The target is a protein with an S100/CaBP-9k-type calcium-binding subdomain, from the fish group Euacanthomorphacea. Its site is a largely helical surface with adjoining loops, where hydrophobic side chains lie among polar and charged ones. The binder is a nanobody with three binding loops, CDR1 to CDR3.

Target sequence, possibly a single domain: MVSADSVPQYSELELAINMFVTEFHKAADNGATMNTTQFQTLVSKQMPAVAKTVENEEGLGQVLNQMQVESGQNISFGNFWNLINKQAVQVFSTMLKEKSVKCHCLLQ

Starting nanobody: EVQLVESGGGLVQPGGSLRLSCAASGVTSDYYAMGWFRQAPGKGREFVATHRNLGGIGRTNYADSVKGRFTISRDNAGNSVYLQMNSLRAEDTAVYYCLFLRLDFLTLLPVDDYWGQGTQVTVSS

Residues are numbered sequentially along each chain, not by an antibody scheme. All structures, and all verdicts on whether binding rises, falls or holds, come from calculation rather than experiment. Every mutation is in the nanobody, and each mutant is compared with the parent, the best design so far.

## Mutant 1

Phe105 in CDR3 rests against target Met19, Phe20, Glu23, Gln46, Met47 and Phe80, with a backbone hydrogen bond to Gln46. What does isoleucine in place of Phe105 do?

Prediction: The calculation favors it, and this mutant becomes the parent. Isoleucine keeps the backbone bond but no longer reaches Phe20 or Phe80. Neighboring CDR3 residues gain contacts with target Lys45, Met47 and Ile84, while binder Asp30 loses its bonds to Lys45 and Gln46. A smaller side chain may let the loop settle better.

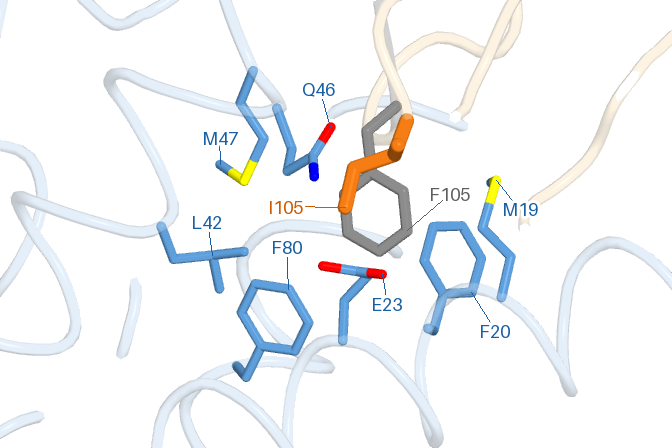
Isoleucine (orange) in place of Phe105 (gray), with target residues including Met19, Phe20, Gln46 and Met47 in blue. The close-ups each come from a single predicted structure, whose polar contacts are dashed; the text follows the consensus of the predictions, so the two can differ.

## Mutant 2

Asp30 in CDR1 now forms a salt bridge with target Lys26. Does glutamate in place of Asp30 matter?

Prediction: The calculation is indifferent, and the parent stays. Glutamate keeps the salt bridge but lies near the like charge of target Glu23, so the extra length seems to offer nothing.

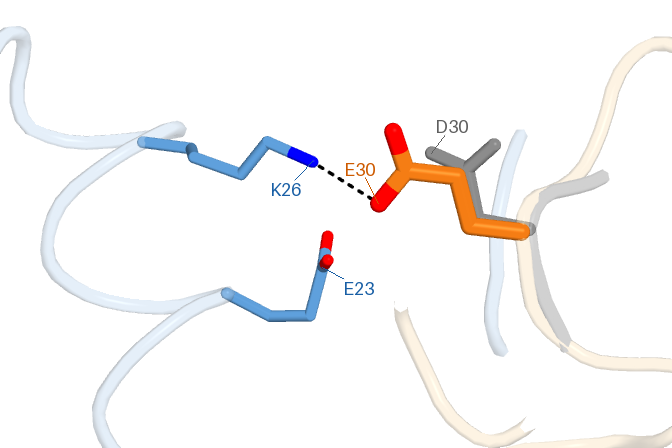
Glutamate in place of Asp30, with target Glu23 and Lys26.

## Mutant 3

Ile105 touches target Met19, Glu23, Gln46 and Met47. How does tyrosine in place of Ile105 fare?

Prediction: It is disfavored, and isoleucine stays. No reliable binding arrangement emerges, though one may suspect that a ring with a polar tip suits this mostly hydrophobic spot poorly.

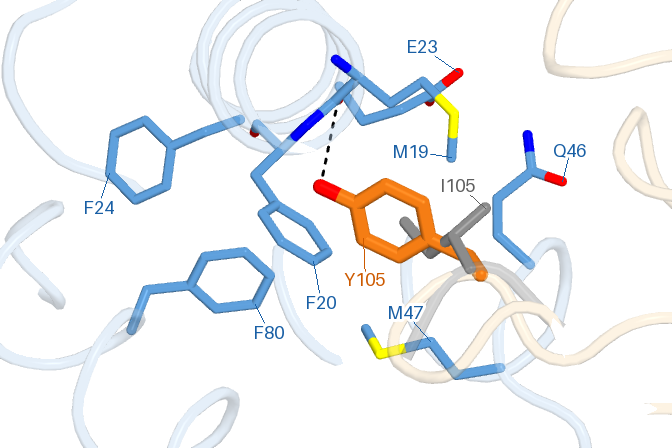
Tyrosine in place of Ile105, with target Met19, Phe20, Phe24 and Met47.

## Mutant 4

Leu108 in CDR3 lies against target Met19. What follows from glutamine in place of Leu108?

Prediction: This mutant is favored and becomes the parent. Glutamine only grazes target Ala16, Met19 and Phe20, and binder Leu101 loses contact with target Leu106. The contacts do not explain the gain; perhaps a partly exposed position suits a polar side chain.

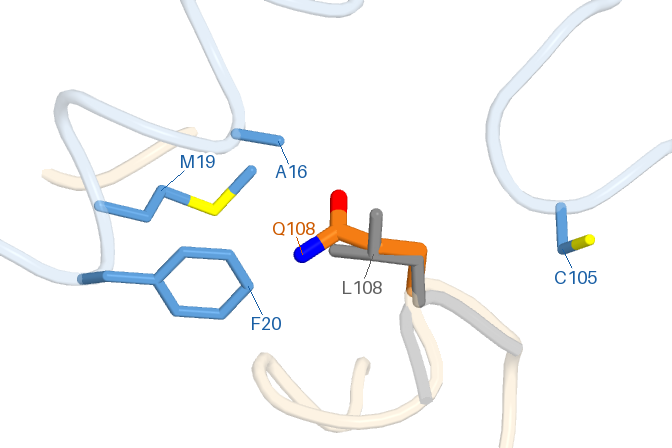
Glutamine in place of Leu108, with target Ala16, Met19 and Phe20.

## Mutant 5

Leu54 in CDR2 contacts target Leu15 and Met19. What is the effect of valine in place of Leu54?

Prediction: The calculation disfavors it, so leucine remains. Valine touches the same residues, but the nanobody shifts and, despite new contacts elsewhere, its Tyr31 loses hold of target Glu23. The shorter side chain may keep its contacts at the expense of that hydrogen bond.

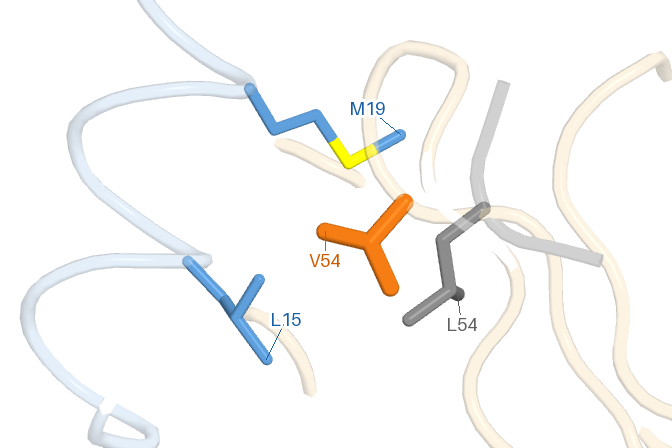
Valine in place of Leu54, with target Leu15 and Met19.

## Mutant 6

Asp112 in CDR3 has no lasting contact with the target. What happens with tyrosine in place of Asp112?

Prediction: The result is neutral, and the parent stands. The ring just brushes target Pro48, probably too lightly to matter.

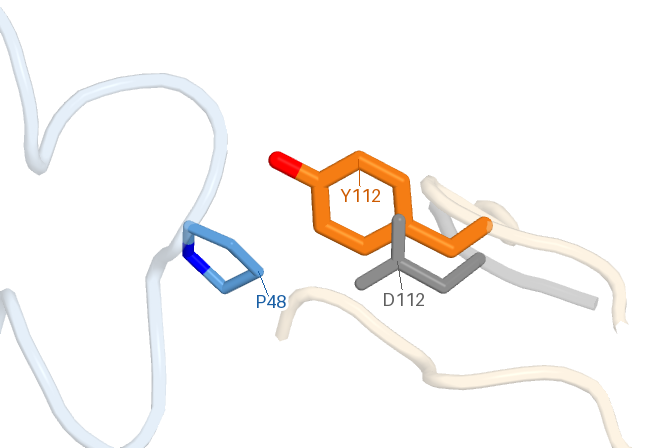
Tyrosine in place of Asp112, with target Pro48.

## Mutant 7

Arg52 in CDR2 forms a salt bridge with target Glu12. In CDR3, Leu103 skims target Gln46 and Thr107 rests on Gln87. How do phenylalanine in place of Arg52, glycine in place of Leu103 and valine in place of Thr107 fare together?

Prediction: The trio is strongly disfavored and dropped, with no dependable model of the complex. Phenylalanine cannot form the salt bridge and glycine may loosen the loop, but no single mutation can be blamed.

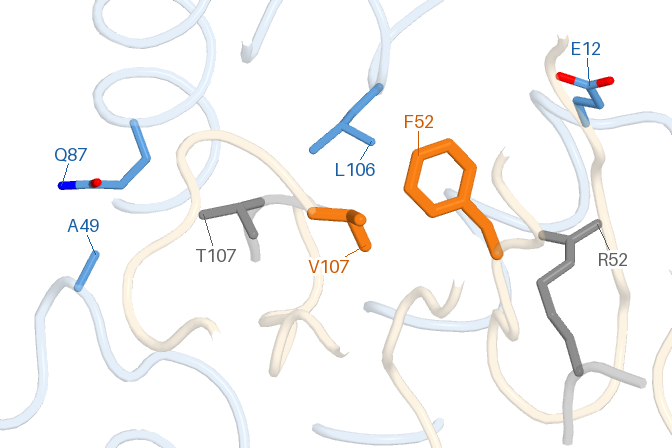
Valine in place of Thr107 and phenylalanine in place of Arg52, with target Glu12, Ala49 and Gln87.

## Mutant 8

In CDR3, Arg102 bonds to the backbone of target Ser44 and touches Pro48. Ile105 contacts target Glu23, Gln46 and Met47, while Gln108 grazes Ala16, Met19 and Phe20. What comes of leucine in place of Arg102, asparagine in place of Ile105 and serine in place of Gln108?

Prediction: The calculation strongly disfavors the set and cannot place the nanobody reliably, so the parent stays. Polar asparagine at a hydrophobic contact is a plausible cause, though it is not tested alone.

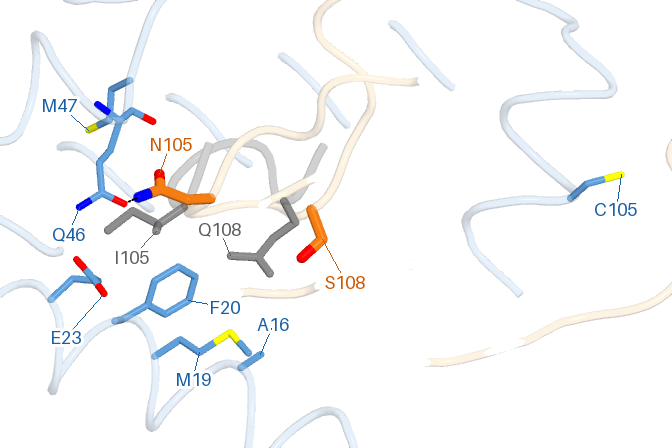
Asparagine in place of Ile105 and serine in place of Gln108, with target Ala16, Met19, Phe20 and Met47.

## Mutant 9

In the parent carrying Gln108, Ile105 touches target Glu23, Gln46 and Met47. How does tyrosine in place of Ile105 fare in this background?

Prediction: It is strongly disfavored and not kept. Tyrosine adds contacts with target Met19, Phe20 and Phe80, including hydrogen bonds to the backbone of the first two, but the nanobody shifts. Accommodating the ring may cost more than these contacts return.

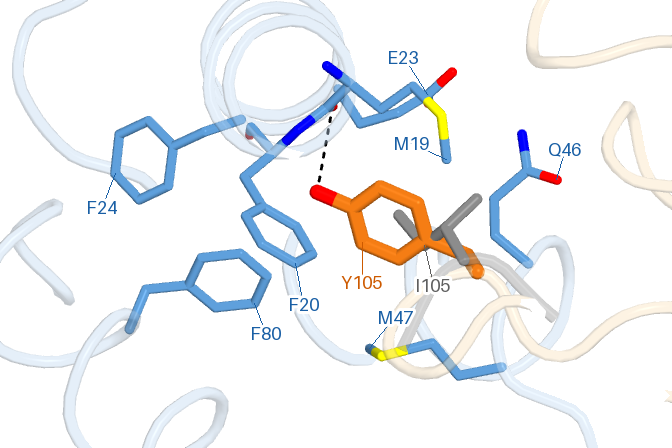
Tyrosine in place of Ile105, with target Met19, Phe20, Gln46 and Phe80.

## Mutant 10

Ile57 in CDR2 contacts target Tyr10 and Leu15. In CDR3, Asp104 touches target Met47 and Pro48 and bonds to the Ala49 backbone, while Ile105 meets Glu23, Gln46 and Met47. What about leucine in place of Ile57, glutamine in place of Asp104 and phenylalanine in place of Ile105?

Prediction: The combination is disfavored, leaving the parent unchanged. Leucine adds target Asn18 and phenylalanine adds Met19 and Phe20, but glutamine holds none of aspartate's contacts. The nanobody shifts, its Leu106 leaving target Leu83 and its Val111 leaving Pro48. These losses may outweigh the gains, though the mutations cannot be separated.

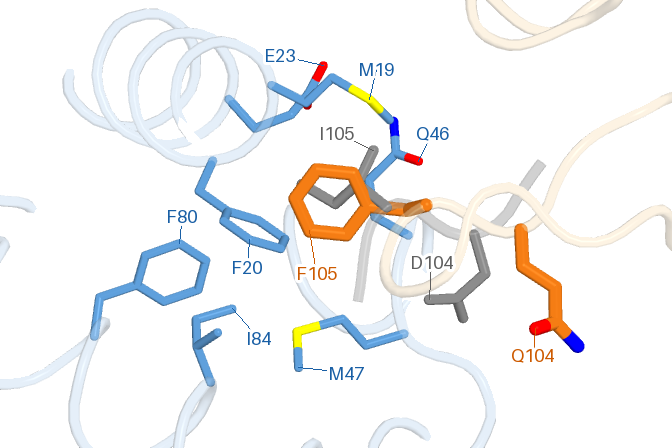
Phenylalanine in place of Ile105 and glutamine in place of Asp104, with target Met19, Phe20, Gln46 and Met47.

## Mutant 11

Arg102 bonds to the backbone of target Ser44 and leans on Pro48. What does phenylalanine in place of Arg102 bring?

Prediction: It is neither favored nor disfavored, and the parent stays. Phenylalanine finds no stable partner, but the nanobody shifts and its Asp30 regains bonds to target Lys45 and Gln46, which may compensate.

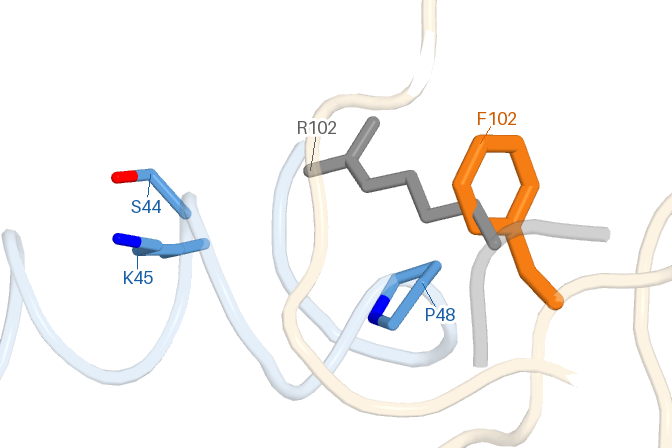
Phenylalanine in place of Arg102, with target Ser44, Lys45 and Pro48.

## Mutant 12

Asp30 pairs with target Lys26 but sits near the like charge of Glu23. Arg102 contacts target Ser44 and Pro48, and Pro110 in CDR3 has no regular partner. What results from threonine in place of Asp30, glutamine in place of Arg102 and leucine in place of Pro110?

Prediction: The calculation favors this mutant, and all three mutations pass into the new parent. Gln102 bonds to the backbone of target Lys45 and keeps Pro48, while binder Leu103 gains target Met19. Thr30 and Leu110 make no lasting contact. Relief of charge repulsion or a reshaped CDR3 could help, but the credit cannot be divided.

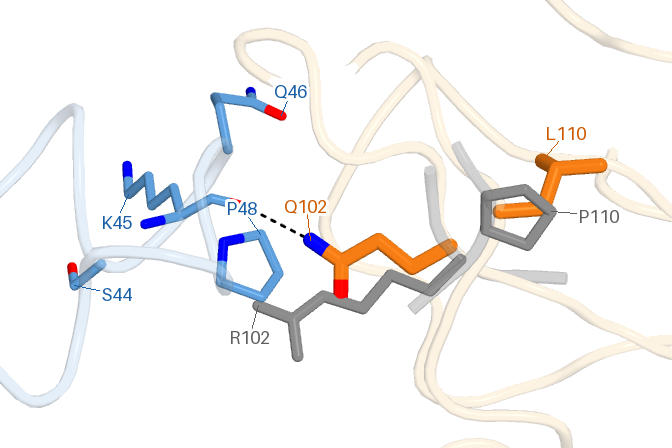
Glutamine in place of Arg102 and leucine in place of Pro110, with target Ser44, Lys45, Gln46 and Pro48.

## Mutant 13

Tyr31 in CDR1 lies against target Met19, Glu23 and Gln46 and hydrogen-bonds to Glu23. Asp104 contacts target Met47, Pro48 and Ala49, and Asp112 brushes Pro48. How do asparagine in place of Tyr31, asparagine in place of Asp104 and glutamate in place of Asp112 fare?

Prediction: They are strongly disfavored and discarded, and the modelled complex is uncertain. Losing the tyrosine ring is the largest chemical change, but the other mutations may contribute.

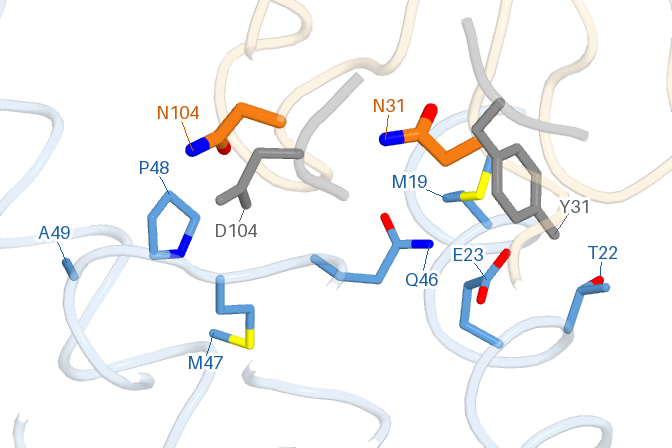
Asparagines in place of Tyr31 and Asp104, with target Met19, Glu23, Met47 and Pro48.

## Mutant 14

In the current parent, Asp112 lightly touches target Pro48. What does tyrosine in place of Asp112 do here?

Prediction: The calculation shows no real preference, so aspartate stays. The ring now rests on Pro48, and binder Thr30 takes over from Ser29 in bonding to target Gln46. Added contact at this edge appears to count for little.

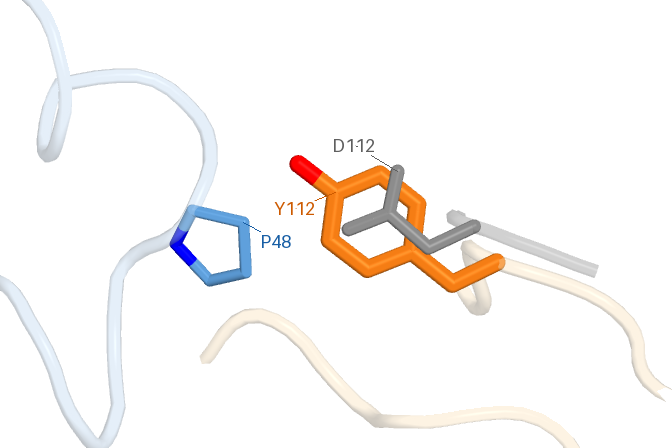
Tyrosine in place of Asp112, beside target Pro48.

## Mutant 15

Tyr31 contacts target Met19 and Gln46 and hydrogen-bonds to Glu23. What is the effect of lysine in place of Tyr31?

Prediction: Lysine is strongly disfavored and not kept, and no trustworthy arrangement is found. It could in principle pair with Glu23, but a flexible charged chain probably cannot replace the ring's packing.

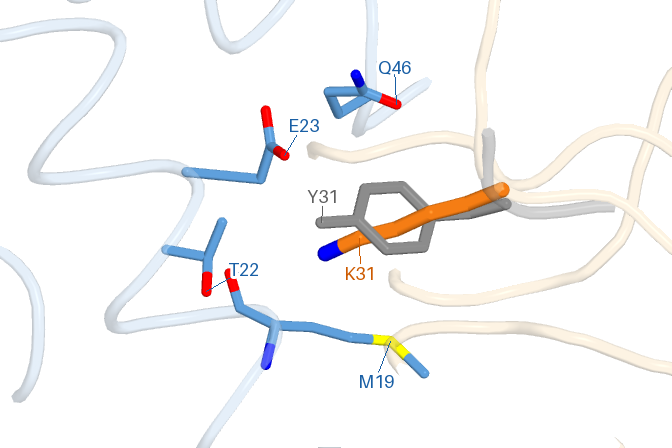
Lysine in place of Tyr31, laid onto the parent's pose, with target Met19, Thr22, Glu23 and Gln46.

## Mutant 16

Leu54 touches target Met19, and Ile57 touches Tyr10 and Leu15. Leu106 in CDR3 nestles among target Met47, Val50, Leu83, Ile84 and Gln87. What follows from valine in place of Leu54 and phenylalanines in place of Ile57 and Leu106?

Prediction: The calculation strongly disfavors them and yields no reliable complex, so the parent stands. Valine was already disfavored alone in an earlier parent. The rings may also crowd their sites, but neither is tested separately.

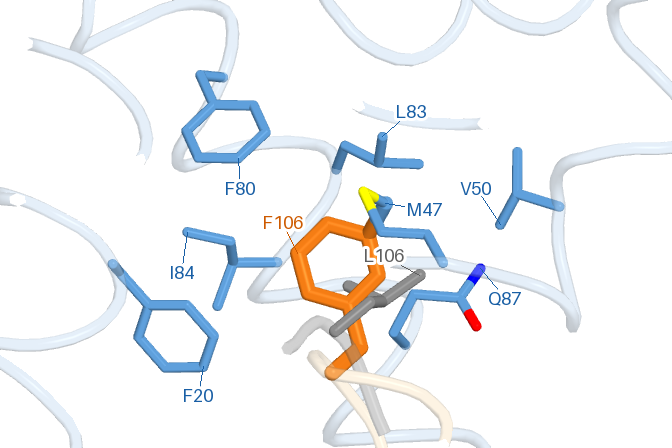
Phenylalanine in place of Leu106, with target Met47, Val50, Leu83, Ile84 and Gln87.

## Mutant 17

Tyr31 sets its ring against target Met19 and Gln46 and hydrogen-bonds to Glu23. How does phenylalanine in place of Tyr31 compare?

Prediction: It is strongly disfavored, with no convincing placement of the nanobody, and tyrosine stays. Only the hydroxyl is removed, which suggests that its bond to Glu23 matters. Together with the lysine result, this points to a need for both ring and hydroxyl.

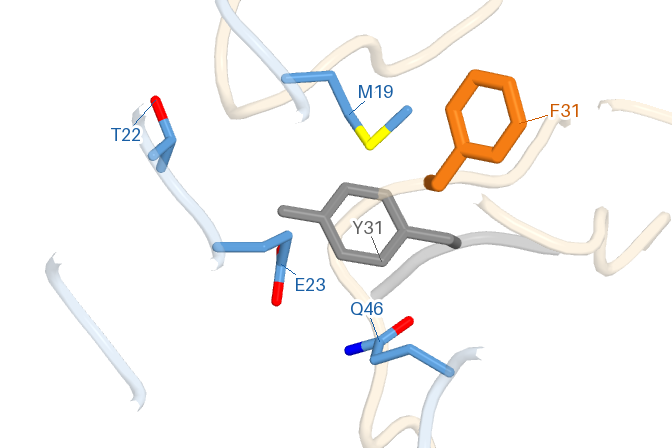
Phenylalanine in place of Tyr31, with target Met19, Thr22, Glu23 and Gln46.

## Mutant 18

Ile105 contacts target Met19, Glu23, Gln46 and Met47, with a backbone bond to Gln46. What happens with leucine in place of Ile105?

Prediction: The two are about even in the calculation, and the parent stays. Leucine preserves these contacts and adds target Phe20. A medium-sized aliphatic side chain seems to matter more than its exact branching.

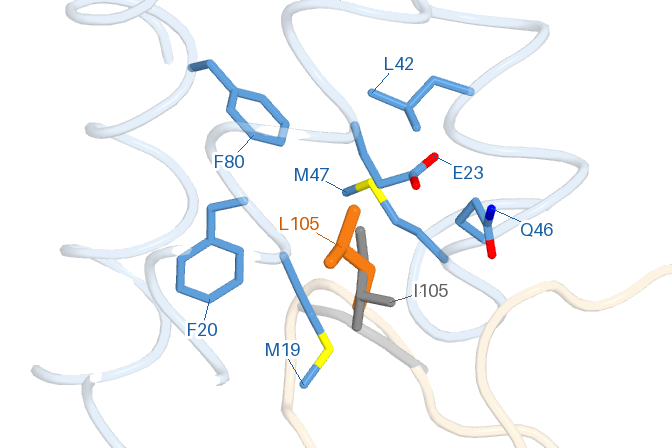
Leucine in place of Ile105, with target Met19, Phe20, Gln46 and Met47.

## The best design and what the target wants

Mutant 12 is the best overall, carrying Thr30, Gln102, Ile105, Gln108 and Leu110. The calculation strongly favors it over the starting nanobody and models its interface with confidence.

Its sequence: EVQLVESGGGLVQPGGSLRLSCAASGVTSTYYAMGWFRQAPGKGREFVATHRNLGGIGRTNYADSVKGRFTISRDNAGNSVYLQMNSLRAEDTAVYYCLFLQLDILTQLLVDDYWGQGTQVTVSS

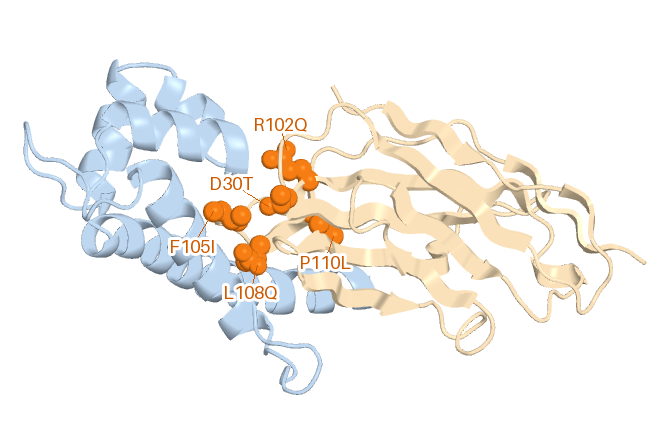
The whole final complex, with the target in pale blue, the nanobody in pale orange and side chains that differ from the start as orange spheres.

The predictions favor tyrosine at binder position 31, with its ring on target Met19 and Gln46 and its hydroxyl on Glu23. At binder position 105 they favor isoleucine or leucine, against target Met19 and Met47 and with a backbone bond to Gln46. Leucine is preferred to valine at binder position 54, and glutamine to leucine at 108.

Other modelled contacts seem worth keeping, though these positions were changed only in groups or not at all. Binder Leu106 fills the hydrophobic patch around target Val50, Leu83 and Ile84, and binder Asp104 holds the Met47 to Ala49 loop. In CDR2, Arg52 pairs with target Glu12, while Ile57 and Arg59 cover target Tyr10 and Leu15.

Binder positions 30, 102 and 112 appear more tolerant. The predictions argue against aromatic rings at 105, against giving up the ring or hydroxyl of Tyr31, and against assuming that more contact means a better design.